Engineer: The target is a thioredoxin domain-containing protein from Neisseriaceae.

Target sequence: MQKDFRMTQRLLCVALLAASLAACSATRNKEDAQTLRARLAEAETAARLSAENTKRIEGMYSDIYFELNSLTVKNFEAKVKRGDTFYAYIGRPNCGDCNAFEPLLKRYVKQHKLENKLYFVNVYRLHQDKTAWAAFKQTYGLSGTPVLAKYSKGKQVNKLDYEDNGGISGDDLAAWLKQNKL

Starting minibinder sequence: MTPVERILQIVRRAGGEFSHEELRRLYEAYAEIFPEAKDPRELFGRFAHHLMLILDDEENIEEKLRELLEELRQ

In silico complex, binder last:
Amino acid sequence: MQKDFRMTQRLLCVALLAASLAACSATRNKEDAQTLRARLAEAETAARLSAENTKRIEGMYSDIYFELNSLTVKNFEAKVKRGDTFYAYIGRPNCGDCNAFEPLLKRYVKQHKLENKLYFVNVYRLHQDKTAWAAFKQTYGLSGTPVLAKYSKGKQVNKLDYEDNGGISGDDLAAWLKQNKL
Amino acid sequence: MTPVERILQIVRRAGGEFSHEELRRLYEAYAEIFPEAKDPRELFGRFAHHLMLILDDEENIEEKLRELLEELRQ
């Protein structure tokens, strides 16, 4: 069983594989044991760095999950496919532009009472797969993250795209909300 | 009902669309599992990251959630 966030299990498999590289002769056993020890040290270093990276990513999550309703990527896709009319905030925790934008967004969410009208879609996992992410951006009309967008009748109706717009000011956000009667 | 059972109940009911109130209740149940946690933001980050990773696997959500919760207690 392999999960993307279960990197320790994958690294354990690597460590076990490295441990099985032992040789037969006494002289070769010394050389193979040194090689095995080096492989184990590499595996232990990789496990430590992976754990440190996971902790770093965890620290990037904001409390926007408590401010907006959320959709998984799969449910976002299903919602578009069945023709729902809805509004999405598409972003990810390891996105500097998203982190810079979210304090502004949260103020407007409160002021305009968007908690149940705007859906957060976390594309962190999808972004890790360059091919899938490129296809998703093309299908759903994104240049990057963060993006605010309206979908209806199976297609994107309008958007406010940080990359296309060169940032998102309070005036930009207010205009997009007014355009969508939010 | 145990905190784990409450988490599973909410995840099953939501089906990949979560209200912000449901996400807060999920976090509250999750926090009850780790009463010794000193930093709520650190605990929240662990919750948010790992929960969102497992929700993309609709086939084995319950099994993966139980594995995540056991892994995080270590």

Analyst: All structures and binding effects here are computed estimates, untested by experiment.

Engineer: If we introduce H49R into the binder, should we expect an improvement?

Analyst: No, expect a decline. In the binder's third helix, H49 rests against target E58, Y61 and Y124 and hydrogen-bonds to Y61. Arginine only grazes target E58, the binder shifts, and its E17 loses a salt bridge to target K79. A flexible, charged chain seems a poor replacement for a ring among these tyrosines. The starting design remains the reference, the best so far, on which the next step builds.

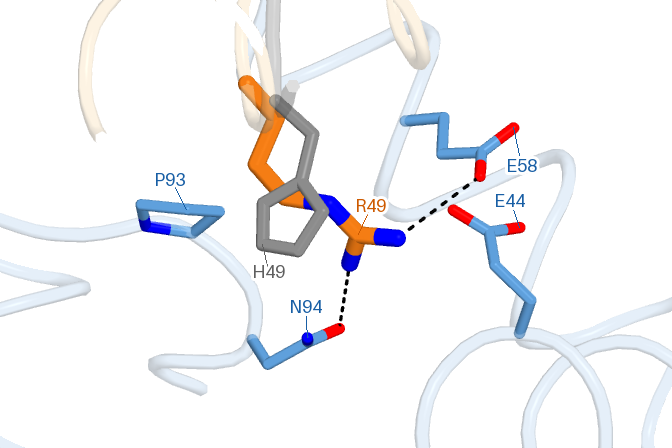
H49R near target E58, P93 and N94, with the old binder overlaid on the new pose, the old side chain gray, the new one orange and target residues blue. Dashes in these pictures mark polar contacts in a single prediction; the text follows the consensus of the predictions, so the two can differ.

Engineer: Does a variant with H20E, Y27F and L53I hold the target more tightly?

Analyst: Seemingly not; its predicted grip loosens greatly. In the reference, binder H20 lies against target F66, E67, L68 and E115, while binder Y27 meets target F66 and binder L53 meets target R125. The variant cannot be placed reliably, so its contacts are unknown. Glutamate beside two target acids could be repelled, but no substitution can be blamed individually.

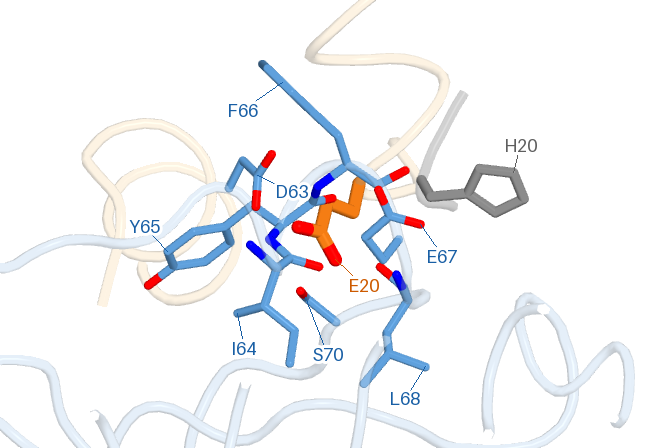
H20E overlaid on the earlier pose, near target F66, E67 and L68.

Engineer: Would you keep the L55F variant or drop it?

Analyst: Drop it; predicted binding suffers badly. Both side chains touch target T72 from the third helix, but with phenylalanine the binder moves. Its H49 loses the hydrogen bond to target Y61, and its A48 leaves target Y65. The larger ring may not fit without displacing the helix.

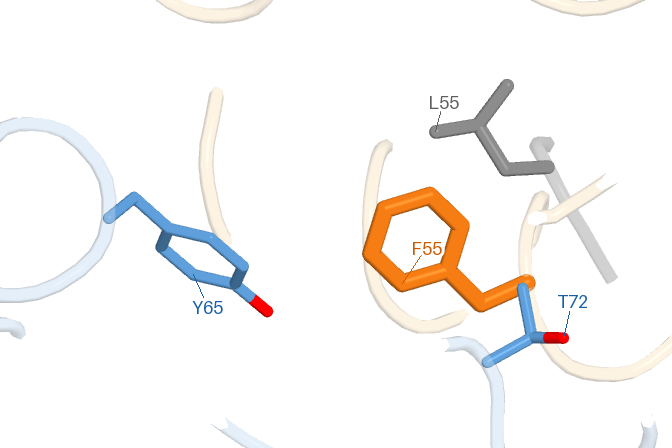
L55F beside target Y65 and T72.

Engineer: What does H49F do to the strength of the complex?

Analyst: It is predicted to strengthen it. Phenylalanine gives up histidine's contacts with target Y61, keeps target E58 and Y124, and adds P93 and N122. Proline and tyrosine offer good surfaces for a nonpolar ring, which may outweigh the lost hydrogen bond. Binder D56 also gains hydrogen bonds to target T72 and the V73 backbone. This variant becomes the reference.

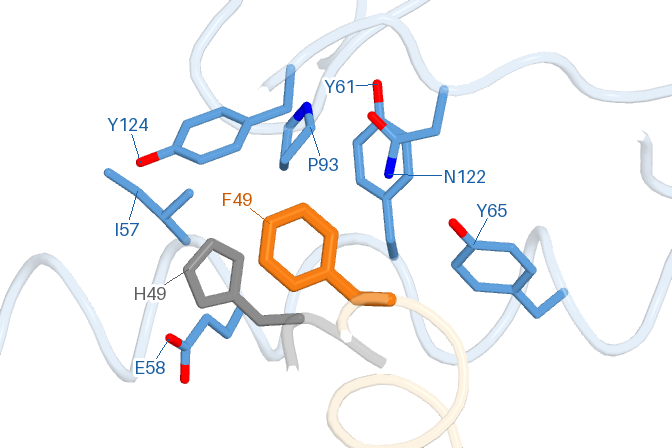
H49F among target E58, Y61, P93, N122 and Y124.

Engineer: Suppose someone swaps in S19T. Is that an upgrade for binding?

Analyst: No, a large predicted downgrade. This binder loop residue skims target N69 as serine, and N69 and N116 as threonine. Binder D56 loses its hydrogen bond to the target V73 backbone, while binder E17 gains one to target Y119. These small changes don't explain so large a decline.

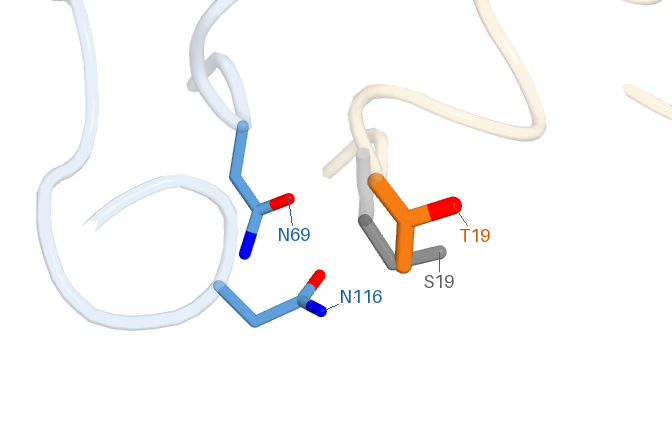
S19T near target N69 and N116.

Engineer: What verdict would you give R46K with F49N?

Analyst: Unfavourable; modelled binding falls sharply. Binder position 46, also in the third helix, trades target E58 for a glancing contact with T54. Asparagine at 49 meets target I57 instead of E58, P93, N122 and Y124. The binder shifts, and its R41 loses salt bridges to target D63 and E67. Removing the ring is a plausible cause, though this step doesn't separate the substitutions.

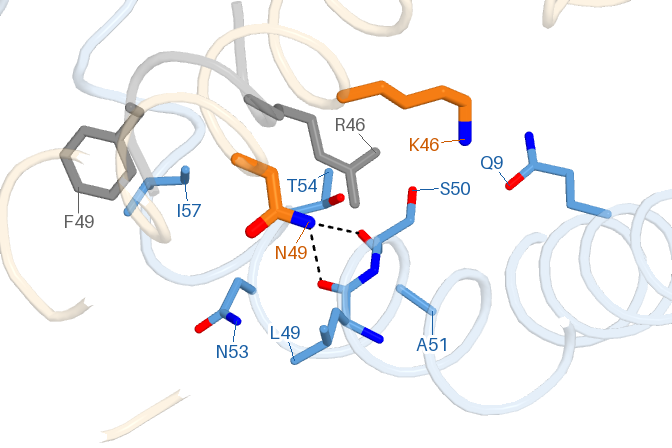
F49N and R46K near target T54 and I57, with the old binder overlaid on the new pose.

Engineer: If we introduce G16R, F18V and R41S, should the binder improve?

Analyst: No, expect a steep decline. In the reference, binder loop residues G16 and F18 pair backbone to backbone with target T72 and S70, while binder R41 bridges to target D63 and E67 and touches F66. No dependable arrangement emerges for the variant. Replacing glycine may strain the loop, and serine cannot form those salt bridges, but their separate effects are unknown.

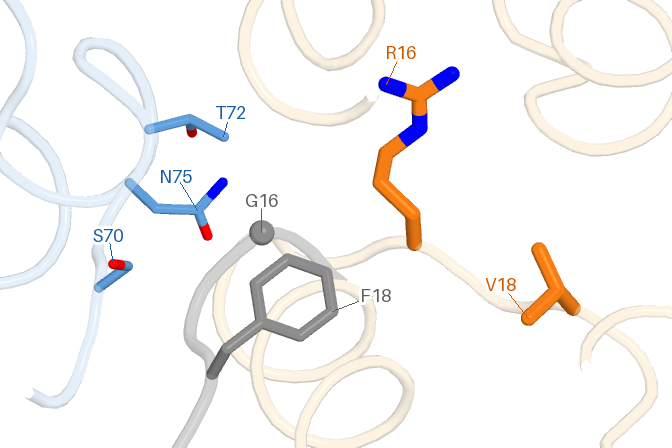
G16R and F18V overlaid on the earlier pose, beside target S70, T72 and N75.

Engineer: Does the variant with F44V and A48Y hold on more tightly?

Analyst: Seemingly not; its computed grip is far looser. In the third helix, binder F44 normally meets target F66, and binder A48 meets target Y65. Valine instead touches target Y61, while the new tyrosine reaches target Y61, Y65 and P93 and hydrogen-bonds to N122. Those contacts belong to a different binding arrangement, suggesting that redistributing bulk along this helix spoils the original fit.

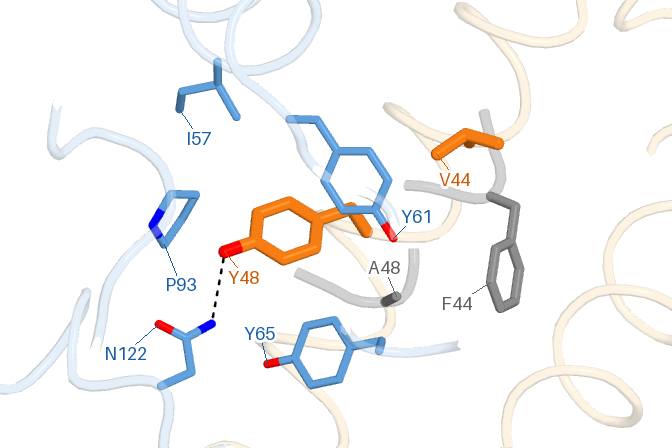
A48Y and F44V near target Y61, Y65, P93 and N122, with the old binder overlaid on the new pose.

Engineer: Would you keep or drop F44Y alone?

Analyst: Drop it; expected binding suffers greatly. The ring still lies against target F66, but the binder shifts. Its F49 picks up target I57, while its D56 loses the hydrogen bond to target T72 and contact with K74. In this sequence, accommodating the added hydroxyl may disturb the far end of the helix.

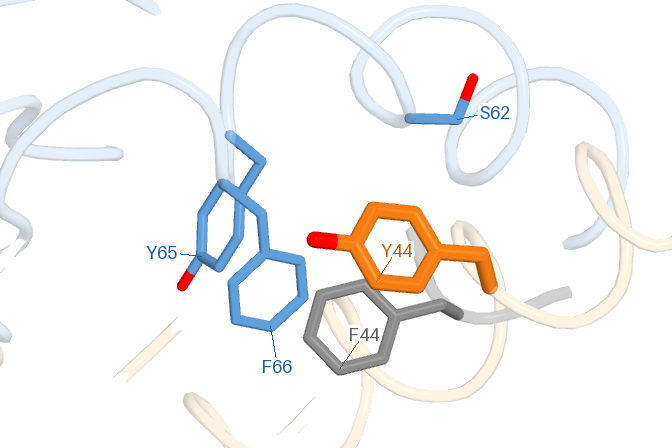
F44Y beside target S62, Y65 and F66.

Engineer: What does L23H do to the complex?

Analyst: It weakens it, according to the prediction. Leucine in the binder's second helix touches target N69. Histidine also reaches target Y65 and S70, hydrogen-bonding to S70 and the backbones of Y65 and L68. However, binder H20 and D56 lose hydrogen bonds to target F66 and T72, and binder R41 loses its bridge to target E67. The local gains may not repay those losses.

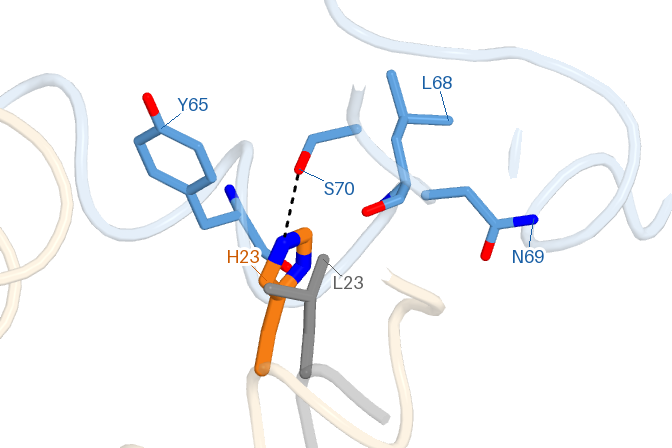
L23H among target Y65, L68, N69 and S70.

Engineer: Suppose we swap in E22D and Y30F. Is that an upgrade?

Analyst: Yes, a predicted upgrade. Neither second-helix position touches the target consistently, before or after. Binder E58 gains a salt bridge to target K74, so the effect may be indirect, but the contacts don't show how or which substitution matters. Both join H49F in the reference.

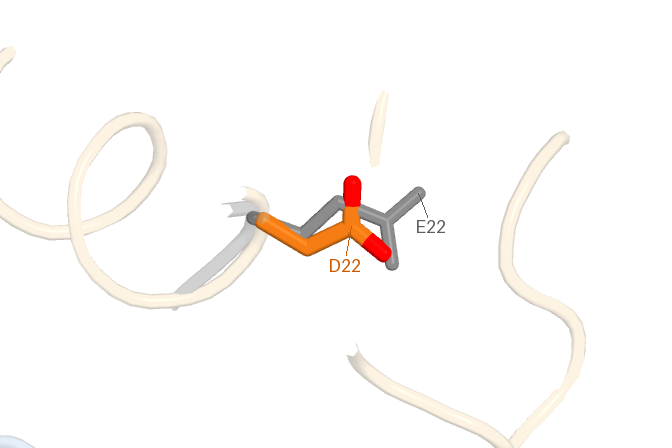
E22D, with no target residue close enough to be drawn.

Engineer: What is your verdict on P40L with R46K?

Analyst: Unfavourable; predicted binding goes down. Binder position 40 has no lasting target contact either way. Lysine at 46 gives up arginine's salt bridge to target E58 and lies against target G59 and Y61. Binder F49 also leaves target E58, and binder D56 loses its hydrogen bond to target T72. Either the lost charge pair or replacing proline in the third helix could contribute.

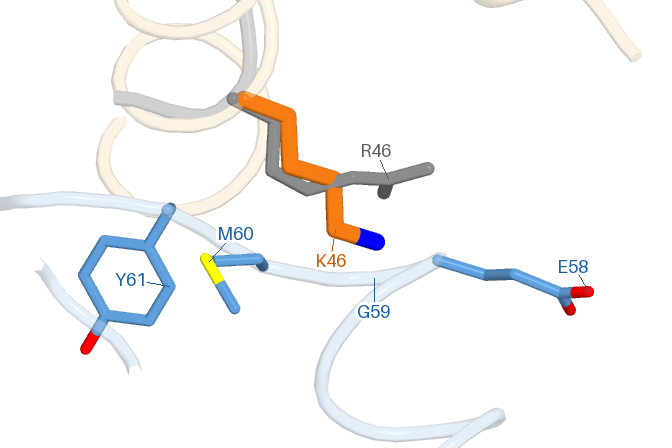
R46K near target E58, G59, M60 and Y61.

Engineer: Should we expect improvement from R41Y and E58Q in the binder?

Analyst: No, expect a large decline. Tyrosine at 41 keeps contact with target F66, but replaces salt bridges to target D63 and E67 with a hydrogen bond to D63. Glutamine at binder loop position 58 loses the bridge to target K74 and finds no steady partner. Both substitutions remove complementary charges, which probably matters, though their shares are unknown.

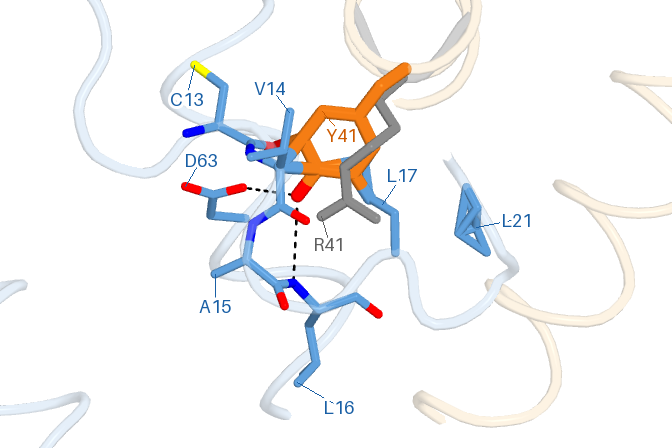
R41Y with target L16, L17 and D63 among the residues shown, and the old binder overlaid on the new pose.

Engineer: Does L23F with F44I tighten the hold?

Analyst: Seemingly not; the modelled grip loosens considerably. Phenylalanine at 23 trades target N69 for Y65 and F66, and isoleucine at 44 still meets target F66. Binder H20 loses its hydrogen bond to that residue's backbone, and binder E17 loses a salt bridge to target R82. Crowding around target F66 may unsettle these polar contacts.

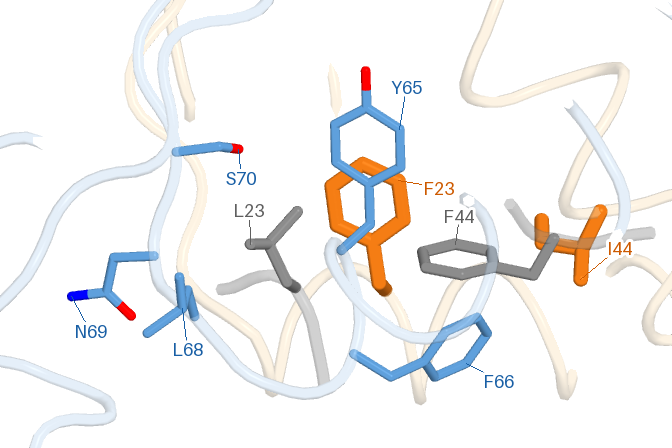
L23F and F44I near target Y65, F66 and N69.

Engineer: Would you keep the variant with E17A and F44S?

Analyst: Drop it; predicted binding suffers severely. Binder E17 reaches from its loop across target L71 and Y119 and pairs with K79 and R82. Alanine merely brushes target S70, L71 and N75. Serine at 44 loses target F66, and the binder shifts. Losing a charged anchor and an aromatic contact together probably explains the decline.

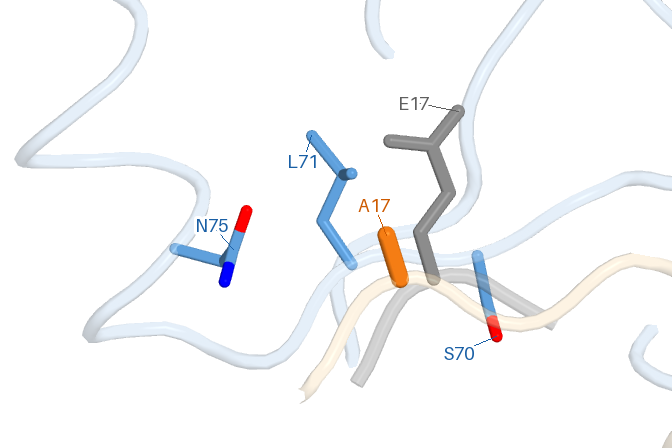
E17A near target S70, L71 and N75, with the old binder overlaid on the new pose.

Engineer: What do L23H, F44Y and R46K together do to the complex?

Analyst: They are predicted to strengthen it. Histidine at 23 exchanges target N69 for Y65 and S70, hydrogen-bonding to S70. Tyrosine at 44 retains target F66, and lysine at 46 trades the target E58 salt bridge for contact with Y61. Binder F49 gains target M60 and Y61, and binder H50 also reaches M60, although binder R41 loses its bridge to target D63.

L23H and F44Y each fare worse alone, and R46K appears in two losing pairs. The three may jointly seat the helix better, but E22D and Y30F, absent from those single substitutions, could also matter. This variant becomes the reference.

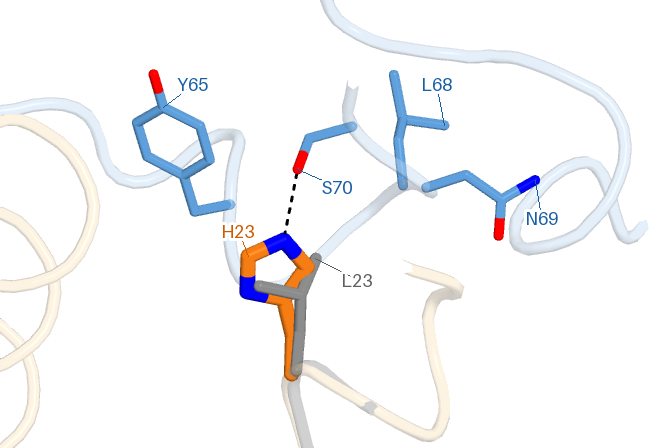
L23H beside target Y65, L68, N69 and S70.

Engineer: Which design is best overall?

Analyst: That last one, carrying E22D, L23H, Y30F, F44Y, R46K and H49F. It is predicted to bind far better than the start, with a confidently modelled interface.

Final sequence: MTPVERILQIVRRAGGEFSHEDHRRLYEAFAEIFPEAKDPRELYGKFAFHLMLILDDEENIEEKLRELLEELRQ

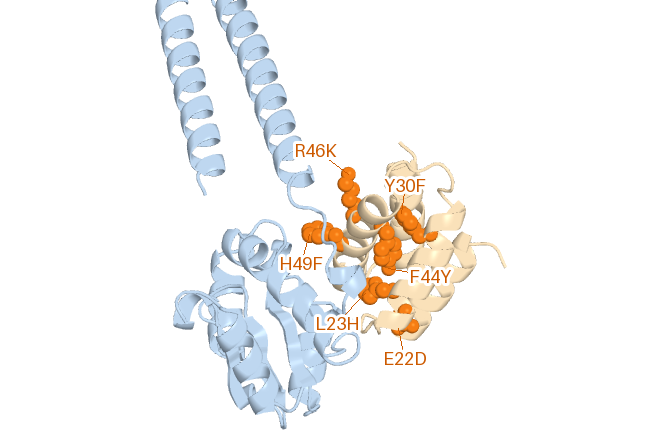
The whole final complex, with the target pale blue, the binder pale orange and side chains that differ from the start as orange spheres.

Engineer: What does this target want from a binder?

Analyst: The predictions favour a nonpolar ring at binder position 49, against target M60, Y61, P93, N122 and Y124. Phenylalanine there is the only gain isolated to one substitution. They also favour an aromatic residue at binder 44 against target F66, although tyrosine succeeds only alongside binder H23 and K46, in a design carrying D22 and F30.

Around that centre, the favoured design pairs the backbones of binder G16 and F18 with target T72 and S70, and keeps binder H20 near target E67 and E115. Binder acids meet target bases: E17 with K79 and R82, D57 with R125, and E58 with K74. Binder D56 hydrogen-bonds along target T72 to K74.

The predictions argue against arginine at binder 49, phenylalanine at 55 and threonine at 19. Less certainly, because the substitutions come in groups, they disfavour removing the ring at 44, enlarging 48, placing an acid at 20, or neutralising 17, 41 and 58. Overall, they favour combinations that fit together, since extra contacts at one position often come with losses elsewhere.